# Reading mutations in a minibinder for a DUF24 regulator

The target is a DUF24 family transcriptional regulator from Lactobacillaceae, related to the MarR and PadR families.

Target sequence: MVSAYNCDSGCPVQNTLQFISGKWKSVILYHIFKNNVLRFSELQAKLPYVSKRMLAKQLSELETDGIVAKRVYPVIPVKTEYRMTTFGESLRPVIKAIEQWGSEHTDEIGVLANTQIQENH

Starting minibinder: PISEKEFNAIVKEIKRVLKDMVKSGKISEDDASMKFFLMLDEMEDYYKANGDTQGVALVNAAADAN

Here is the predicted structure of the unmutated complex.
């Protein structure tokens, strides 16, 4: 369920995070942005470490929140695809910024994960 | 608390209904897979709310098996 908080300060960050804060939601969106449209089975193939159960749950939440839309193709066998809604497309710069920060700090994150601190310049 | 026999019967019926919907062209196989796991999640929520730890364990086993 979508909520809106009083936005005197910090609230826009909280309002935004409600849409992408699930364990895999931002990664799901990254793949949909990268590929334009994906089936559930294709998403699972890109995220083999995520259970079908978790992927189904998070994808369903993104649909309920109006971020992604399901399209049904009347072919045999019937095919279902997911793509960004108009509202969901507005998250593209946000997902890009998340990816860019992660990419820029990959070495630093790797060092922190191994409990060793190394300078990575 | 739900028995394994009762639980398995429910899951079998869910699979049958979803399979029939795919066969009749009402939904895709991908959509049936999503619906199956979403229904398992609803069942887990029900069992948790009623303190049915066996029901929760059965849901988790069914999710892992599919």
């Amino acid at each position: 369920m979508v909520s809106a908080y009083n936005c005197d300060s910090g609230c826009p960050v909280q309002n935004t995070l409600q849409f992408i804060s699930g364990k895999w939601k931002s990664v799901i969106l990254y793949h949909i942005f990268k590929n334009n449209v994906l089936r559930f089975s294709e998403l699972q193939a890109k995220l083999p470490y995520v259970s079908k159960r978790m992927l189904a749950k998070q994808l369903s939440e993104l649909e309920t929140d109006g971020i992604v839309a399901k399209r049904v193709y009347p072919v045999i066998p019937v095919k279902t695809e997911y793509r960004m809604t108009t509202f969901g497309e507005s998250l593209r710069p946000v997902i890009k910024a998340i990816e860019q920060w992660g990419s820029e700090h990959t070495d630093e994150i790797g060092v922190l994960a191994n409990t060793q601190i190394q300078e990575n310049h | 608390p739900i028995s394994e026999k009762e639980f398995n019967a429910i899951v079998k019926e869910i699979k049958r209904v979803l399979k029939d919907m795919v066969k009749s062209g009402k939904i895709s196989e991908d959509d049936a897979s999503m619906k199956f796991f979403l229904m398992l999640d609803e069942m887990e929520d029900y069992y948790k709310a009623n303190g049915d730890t066996q029901g929760v364990a059965l849901v988790n086993a069914a999710a892992d098996a599919n």

All structures here are computed, and each binding outcome is judged from those models rather than measured.

## 1. What does G25M/M34Y do to the starting design?

This variant is predicted to be deleterious. In the template, the best design so far, binder M34 extends from helix 2 to lie against target F40, A56, L59, S60 and Y82, while loop residue G25 only grazes target V78. The variant has no reliable docked model. A rigid tyrosine may fit poorly where methionine can bend, though replacing a loop glycine could also matter.

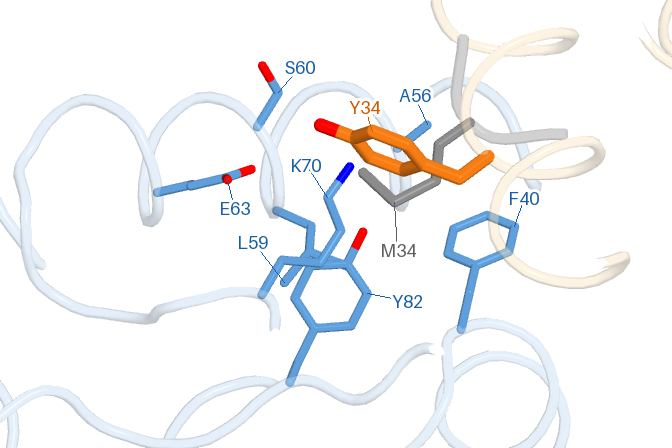
M34Y is shown near target F40, A56, L59, S60 and Y82, with the old side chain gray, the new one orange and target residues blue. Each close-up shows one of several predicted models, with close polar atoms joined by dashes; the text goes by what most predictions agree on, which may be fewer bonds.

## 2. How does M34S/V59A fare?

Predicted binding is greatly reduced, and the binder's placement becomes uncertain. Binder V59, in helix 3, makes only marginal contact with target R53, so M34S is the likelier cause. Serine is short and polar, and would leave the largely hydrophobic patch around target F40 uncovered. The template stays.

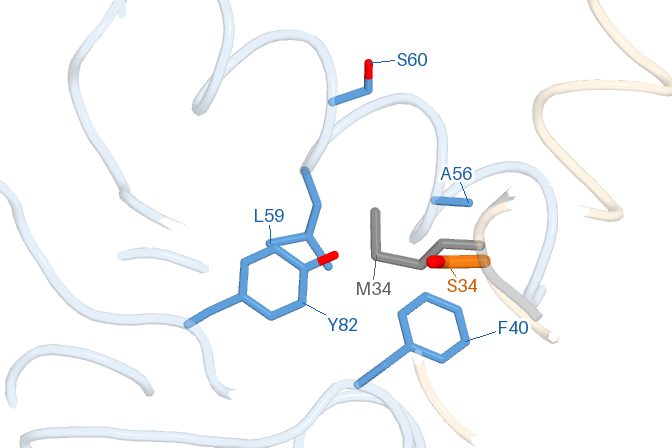
M34S is shown with target F40, A56, L59, S60 and Y82.

## 3. What follows from F37M/E44W in helix 2?

The pair is predicted to be neutral, so it is not carried forward. Binder M37 rests against target K52 and R53 as phenylalanine did. W44 trades the glutamate's salt bridge with R53 for packing against it. Elsewhere, binder L38 reaches target A56 and binder D41 pairs with target K57, gains that may offset the lost bridge.

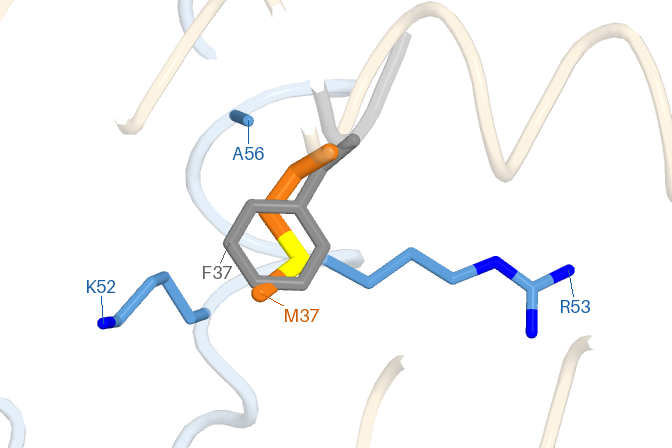
F37M is shown with target K52, R53 and A56.

## 4. Does S28E/L38V change predicted binding?

Yes, predicted binding is weaker. In the template, binder loop residue S28 touches target V78 and hydrogen bonds to target T80, while L38 in helix 2 meets target S60. Glutamate may be too long to keep that hydrogen bond, and valine is shorter than leucine and less suited to a helix. With no dependable model of the complex, either could be responsible.

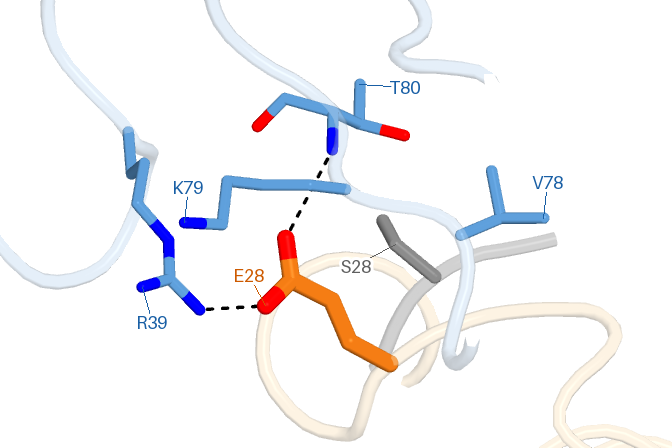
S28E is shown with target R39, V78, K79 and T80.

## 5. What happens with F37S/A63V?

These mutations are computed to be strongly unfavorable, and no clear binding mode emerges. In the template, binder F37 lies along target K52 and R53, and A63 in helix 3 also touches R53. Lysine and arginine have long hydrocarbon stems that phenylalanine or methionine can cover but serine probably cannot. Valine at 63 might also crowd R53.

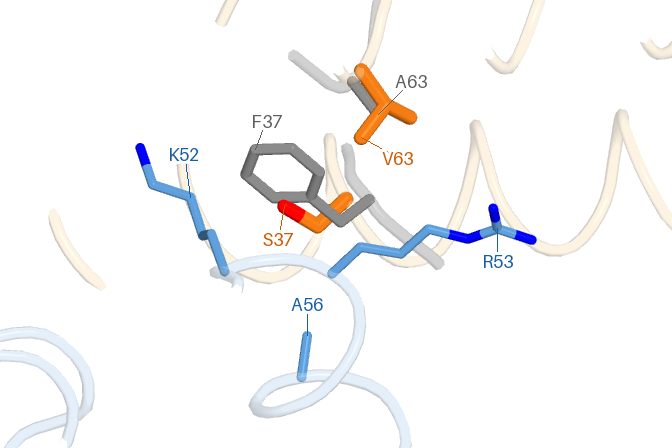
F37S and A63V are shown with target K52, R53 and A56.

## 6. How does the design respond to D30E/L38M?

The variant is expected to hurt considerably. Binder D30, in helix 2, normally sits against target F40 and hydrogen bonds to target S41. Glutamate keeps the charge but carries it one carbon farther out, which may spoil a close fit. The docking is too uncertain to confirm this, or to show whether M38 keeps leucine's contact with target S60.

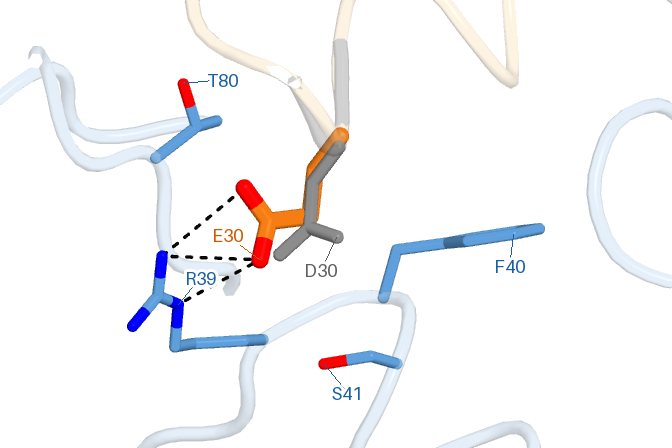
D30E is shown with target R39, F40, S41 and T80.

## 7. What is the effect of two tyrosines, S28Y/L38Y?

Predicted binding is reduced. Tyrosine retains a hydroxyl at binder position 28, but holds it at the far end of a ring, probably out of register with target T80. At 38, another ring must fit where leucine meets target S60. Crowding is plausible at both sites, although the variant cannot be placed with confidence.

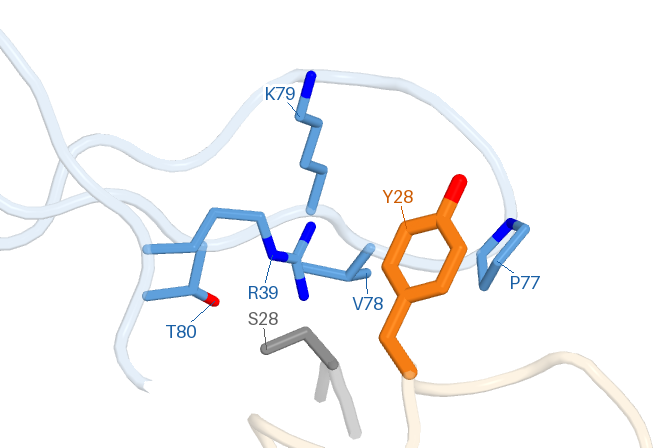
S28Y is shown with target R39, P77, V78, K79 and T80.

## 8. Where does F37Y/L38P lead?

This combination is computed to be unfavorable and yields no trustworthy bound structure. Tyrosine adds only a hydroxyl to the binder ring facing target K52 and R53. Proline, however, lacks the backbone hydrogen a helix needs, and could distort helix 2 beside target S60. That makes L38P the stronger suspect, without clearing F37Y.

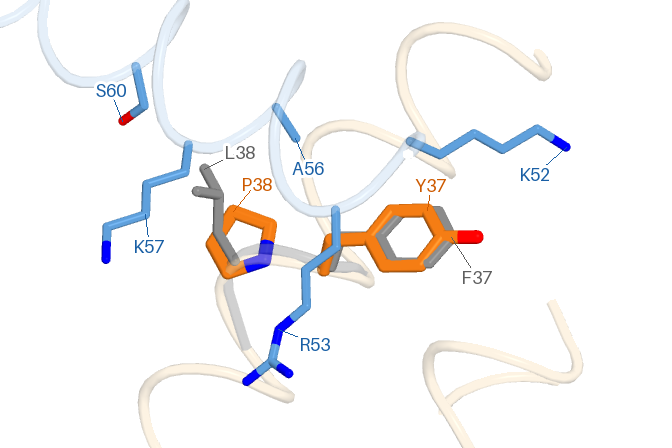
F37Y and L38P are shown with target K52, R53, A56, K57 and S60.

## 9. What comes of M34R/V59Q?

Predicted binding is much weaker, with no settled position for the binder. Arginine is flexible like methionine, but brings a positive charge to the patch formed by target F40, A56, L59 and Y82, where shedding water would probably be costly. Binder V59 hardly touches target R53, so its replacement seems less important. The starting design remains the template.

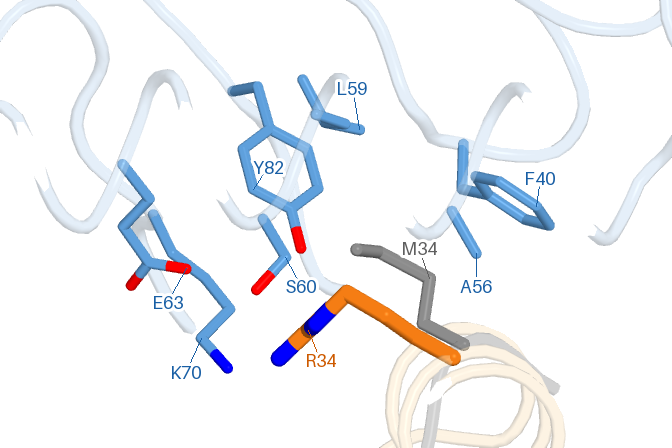
M34R is shown near target F40, A56, L59 and Y82, with the variant overlaid on the earlier design's pose.

## 10. What do the acidic mutations S28D/S33E do?

They are predicted to be beneficial, and this variant becomes the template. Binder D28 keeps serine's contact with target V78 and its hydrogen bond to T80. It adds a salt bridge with target R39, packing against K79 and T80, and a hydrogen bond to the T80 backbone. In helix 2, binder E33 still touches target F40 and now reaches K52, lying against it and forming a salt bridge. Binder L38 also gains contact with target A56.

Both acids find a positive partner while preserving earlier contacts, so both may contribute. Given the result with S28E/L38V, position 28 may need a short side chain as well as a charge.

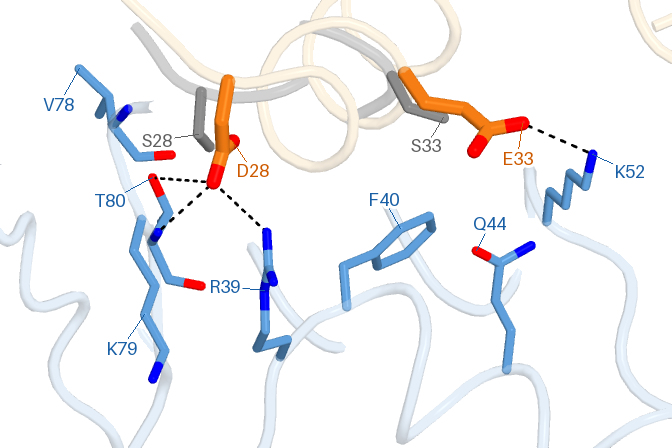
S28D and S33E are shown with target R39, F40, K52, V78, K79 and T80.

## 11. How does D28S/D30E compare with the template?

Predicted binding is sharply reduced. Back at serine, binder position 28 keeps its links to target V78 and T80 but loses the R39 salt bridge, the K79 contact and the bond to the T80 backbone. Binder E30 preserves the template aspartate's salt bridge with target R39 and hydrogen bond to S41, yet no longer bonds to the S41 backbone. These losses suggest that exact reach matters, and both aspartates stay.

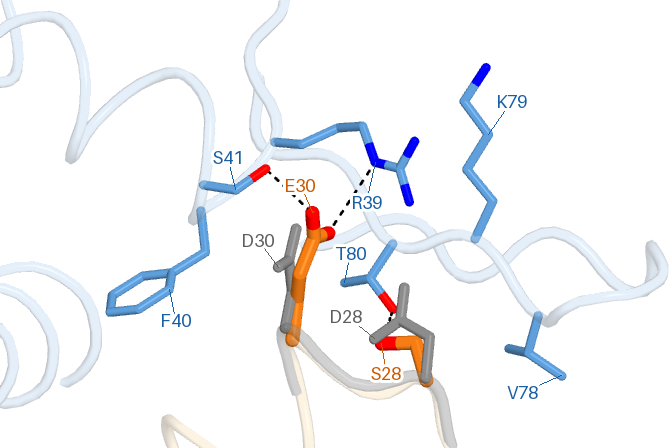
D28S and D30E are shown with target R39, F40, S41, V78, K79 and T80.

## 12. What results from D30S/F37W?

The pair is predicted to be highly deleterious. Serine at binder position 30 cannot supply aspartate's salt bridge with target R39 and may fall short of S41. Tryptophan at 37 asks for more room beside target K52 and R53. No convincing complex is modelled, so these remain inferences from the template.

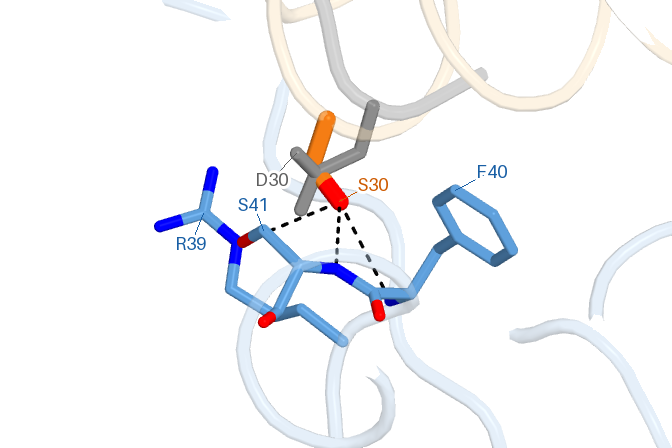
D30S is shown with target R39, F40 and S41.

## 13. What does M34W/F37E mean for the interface?

It is expected to hurt badly, and the binder's orientation is left unresolved. Tryptophan may be too bulky for binder M34's place among target F40, A56 and Y82. Glutamate at 37 looks complementary to target K52 and R53, but gives up the ring covering their stems. Any charge attraction it offers is not enough to rescue this pair.

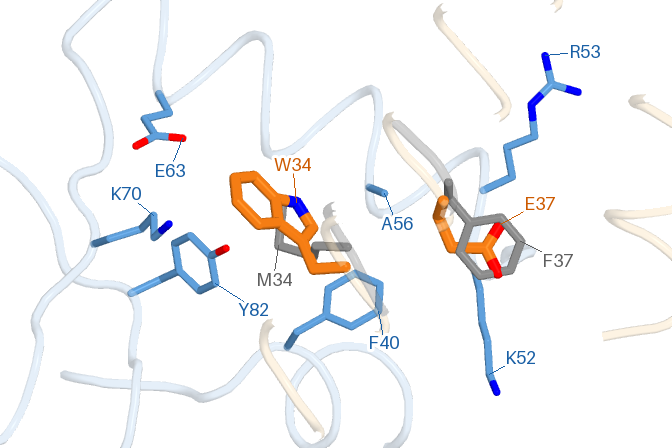
M34W and F37E are shown with target F40, K52, R53, A56 and Y82.

## 14. How do the loop mutations I27L/D28N turn out?

Predicted binding is weaker. Binder L27 loses isoleucine's faint contact with target V78. N28, similar to aspartate in size but uncharged, touches V78 and bonds to its backbone, giving up target R39, K79 and T80.

Nearby, binder D31 gains a hydrogen bond to target T80 but loses its salt bridge with K70. Binder D30 leaves target F40, and binder K35 moves away from the like charge of K70. The aspartate at 28 may therefore help position this whole region, and the template keeps it.

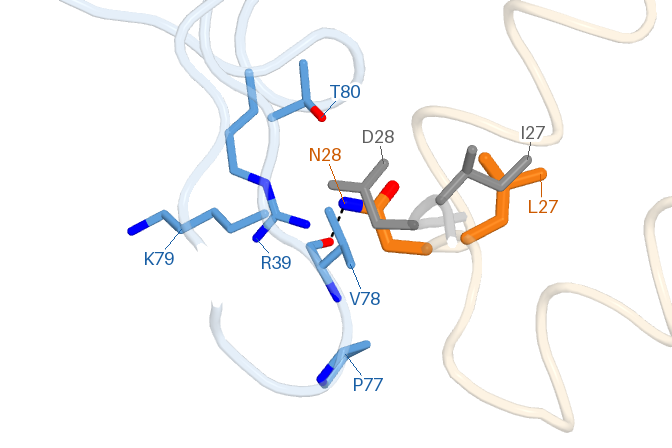
I27L and D28N are shown with target R39, P77, V78, K79 and T80.

## 15. What difference does D30N/N66E make?

The variant is computed to be very unfavorable. Binder N30 still hydrogen bonds to target S41 and adds a bond to the F40 backbone, but loses the R39 salt bridge and the packing against F40. Binder D28 also drops a hydrogen bond to target T80. The binder's last residue only brushes target K52 as either asparagine or glutamate, which points toward the change at 30 as the likelier cause.

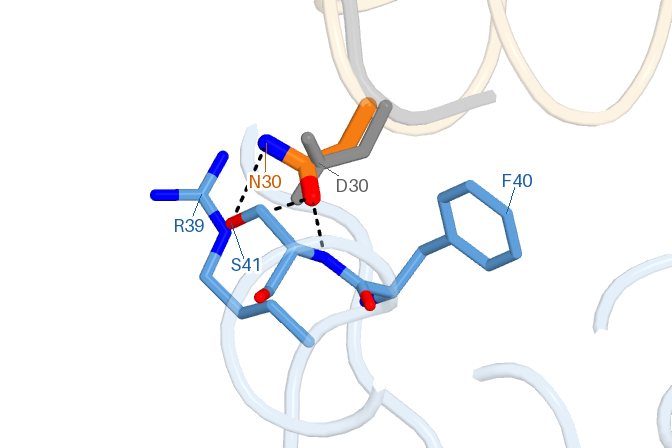
D30N is shown with target R39, F40 and S41.

## 16. How does E33D/D41M perform?

Predicted binding falls substantially. Binder D33 keeps its contact with target F40 and its salt bridge with K52, but no longer lies along that lysine. Farther down helix 2, M41 replaces a salt bridge to target R53 with packing against R53 and K57. Binder D28 again loses a hydrogen bond to target T80. These contact changes do not clearly account for so large a drop.

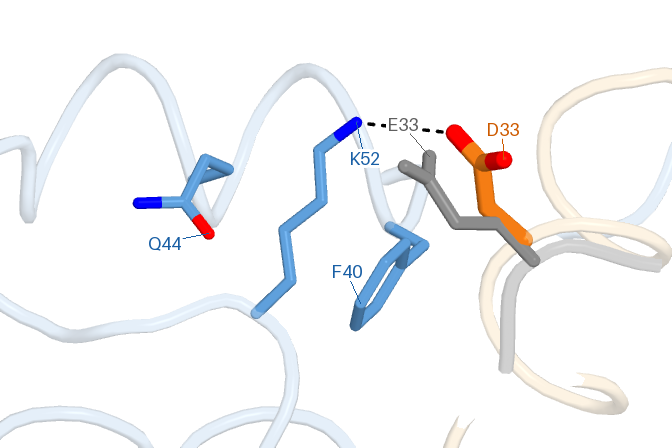
E33D is shown with target F40, Q44 and K52.

## 17. What happens with R16K/D41S?

Predicted binding is greatly improved, and both mutations are kept. Binder position 16, in helix 1, has no persistent target contact before or after. S41 touches target R53 in place of aspartate's salt bridge. Binder D30 gains packing against target R39 and a bond to the F40 backbone, and binder D31 settles against target T80. Meanwhile, the D30 bridge to R39, a D28 hydrogen bond to T80 and the E33 packing on K52 disappear.

A small residue at 41 may let the helix seat better, but the contacts do not explain the gain, and R16K could contribute indirectly. The same bridge to R39 and packing on K52 were lost in variants 15 and 16, respectively, so neither loss alone seems to decide an outcome.

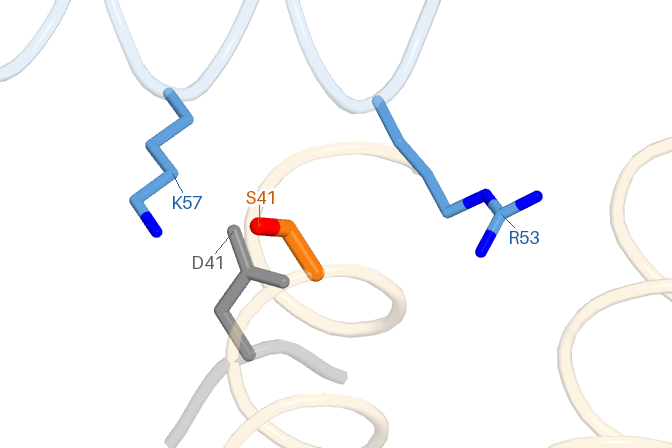
D41S is shown with target R53 and K57.

## The resulting design

The best design overall carries R16K/S28D/S33E/D41S. Its predicted binding is much stronger than that of the start, and its interface is modelled with confidence.

Final sequence: PISEKEFNAIVKEIKKVLKDMVKSGKIDEDDAEMKFFLMLSEMEDYYKANGDTQGVALVNAAADAN

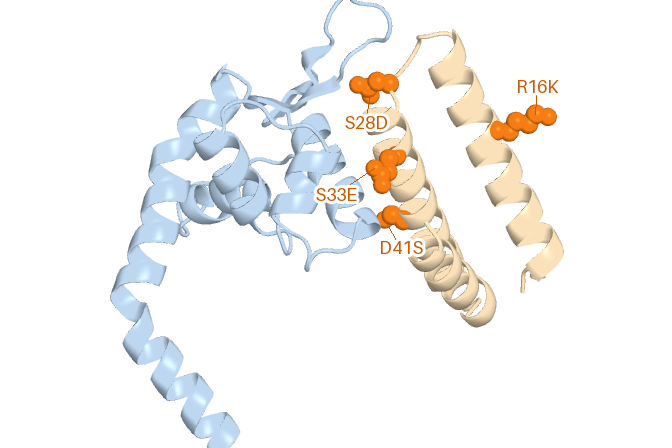
The final complex is shown with the target pale blue, the binder pale orange and side chains that differ from the start as orange spheres.

## What does this target want from a binder?

The predictions favor a hydrophobic center on binder helix 2, flanked by acids of suitable length. Since mutations come in pairs, each individual preference is an inference. Methionine at binder position 34 covers target F40, A56 and S60, with leucine at 38 beside it. Position 37 suits phenylalanine, or possibly methionine, against target K52 and R53.

At one end, the models favor aspartates at binder positions 28 and 30, reaching target R39 and the backbones of T80, F40 and S41. Binder D31 pairs with target K70, and binder E33 with target K52. At the other end, binder E44 and D45 pair with target R53 and K57. A small serine at 41 joins binder L40, V59, N60 and A63 around R53, so not every neighbor of that arginine needs a charge.

The predictions argue against aromatic, very small or charged replacements at binder position 34, serine or glutamate at 37, proline in helix 2, and lengthening or neutralizing the aspartates at 28 and 30.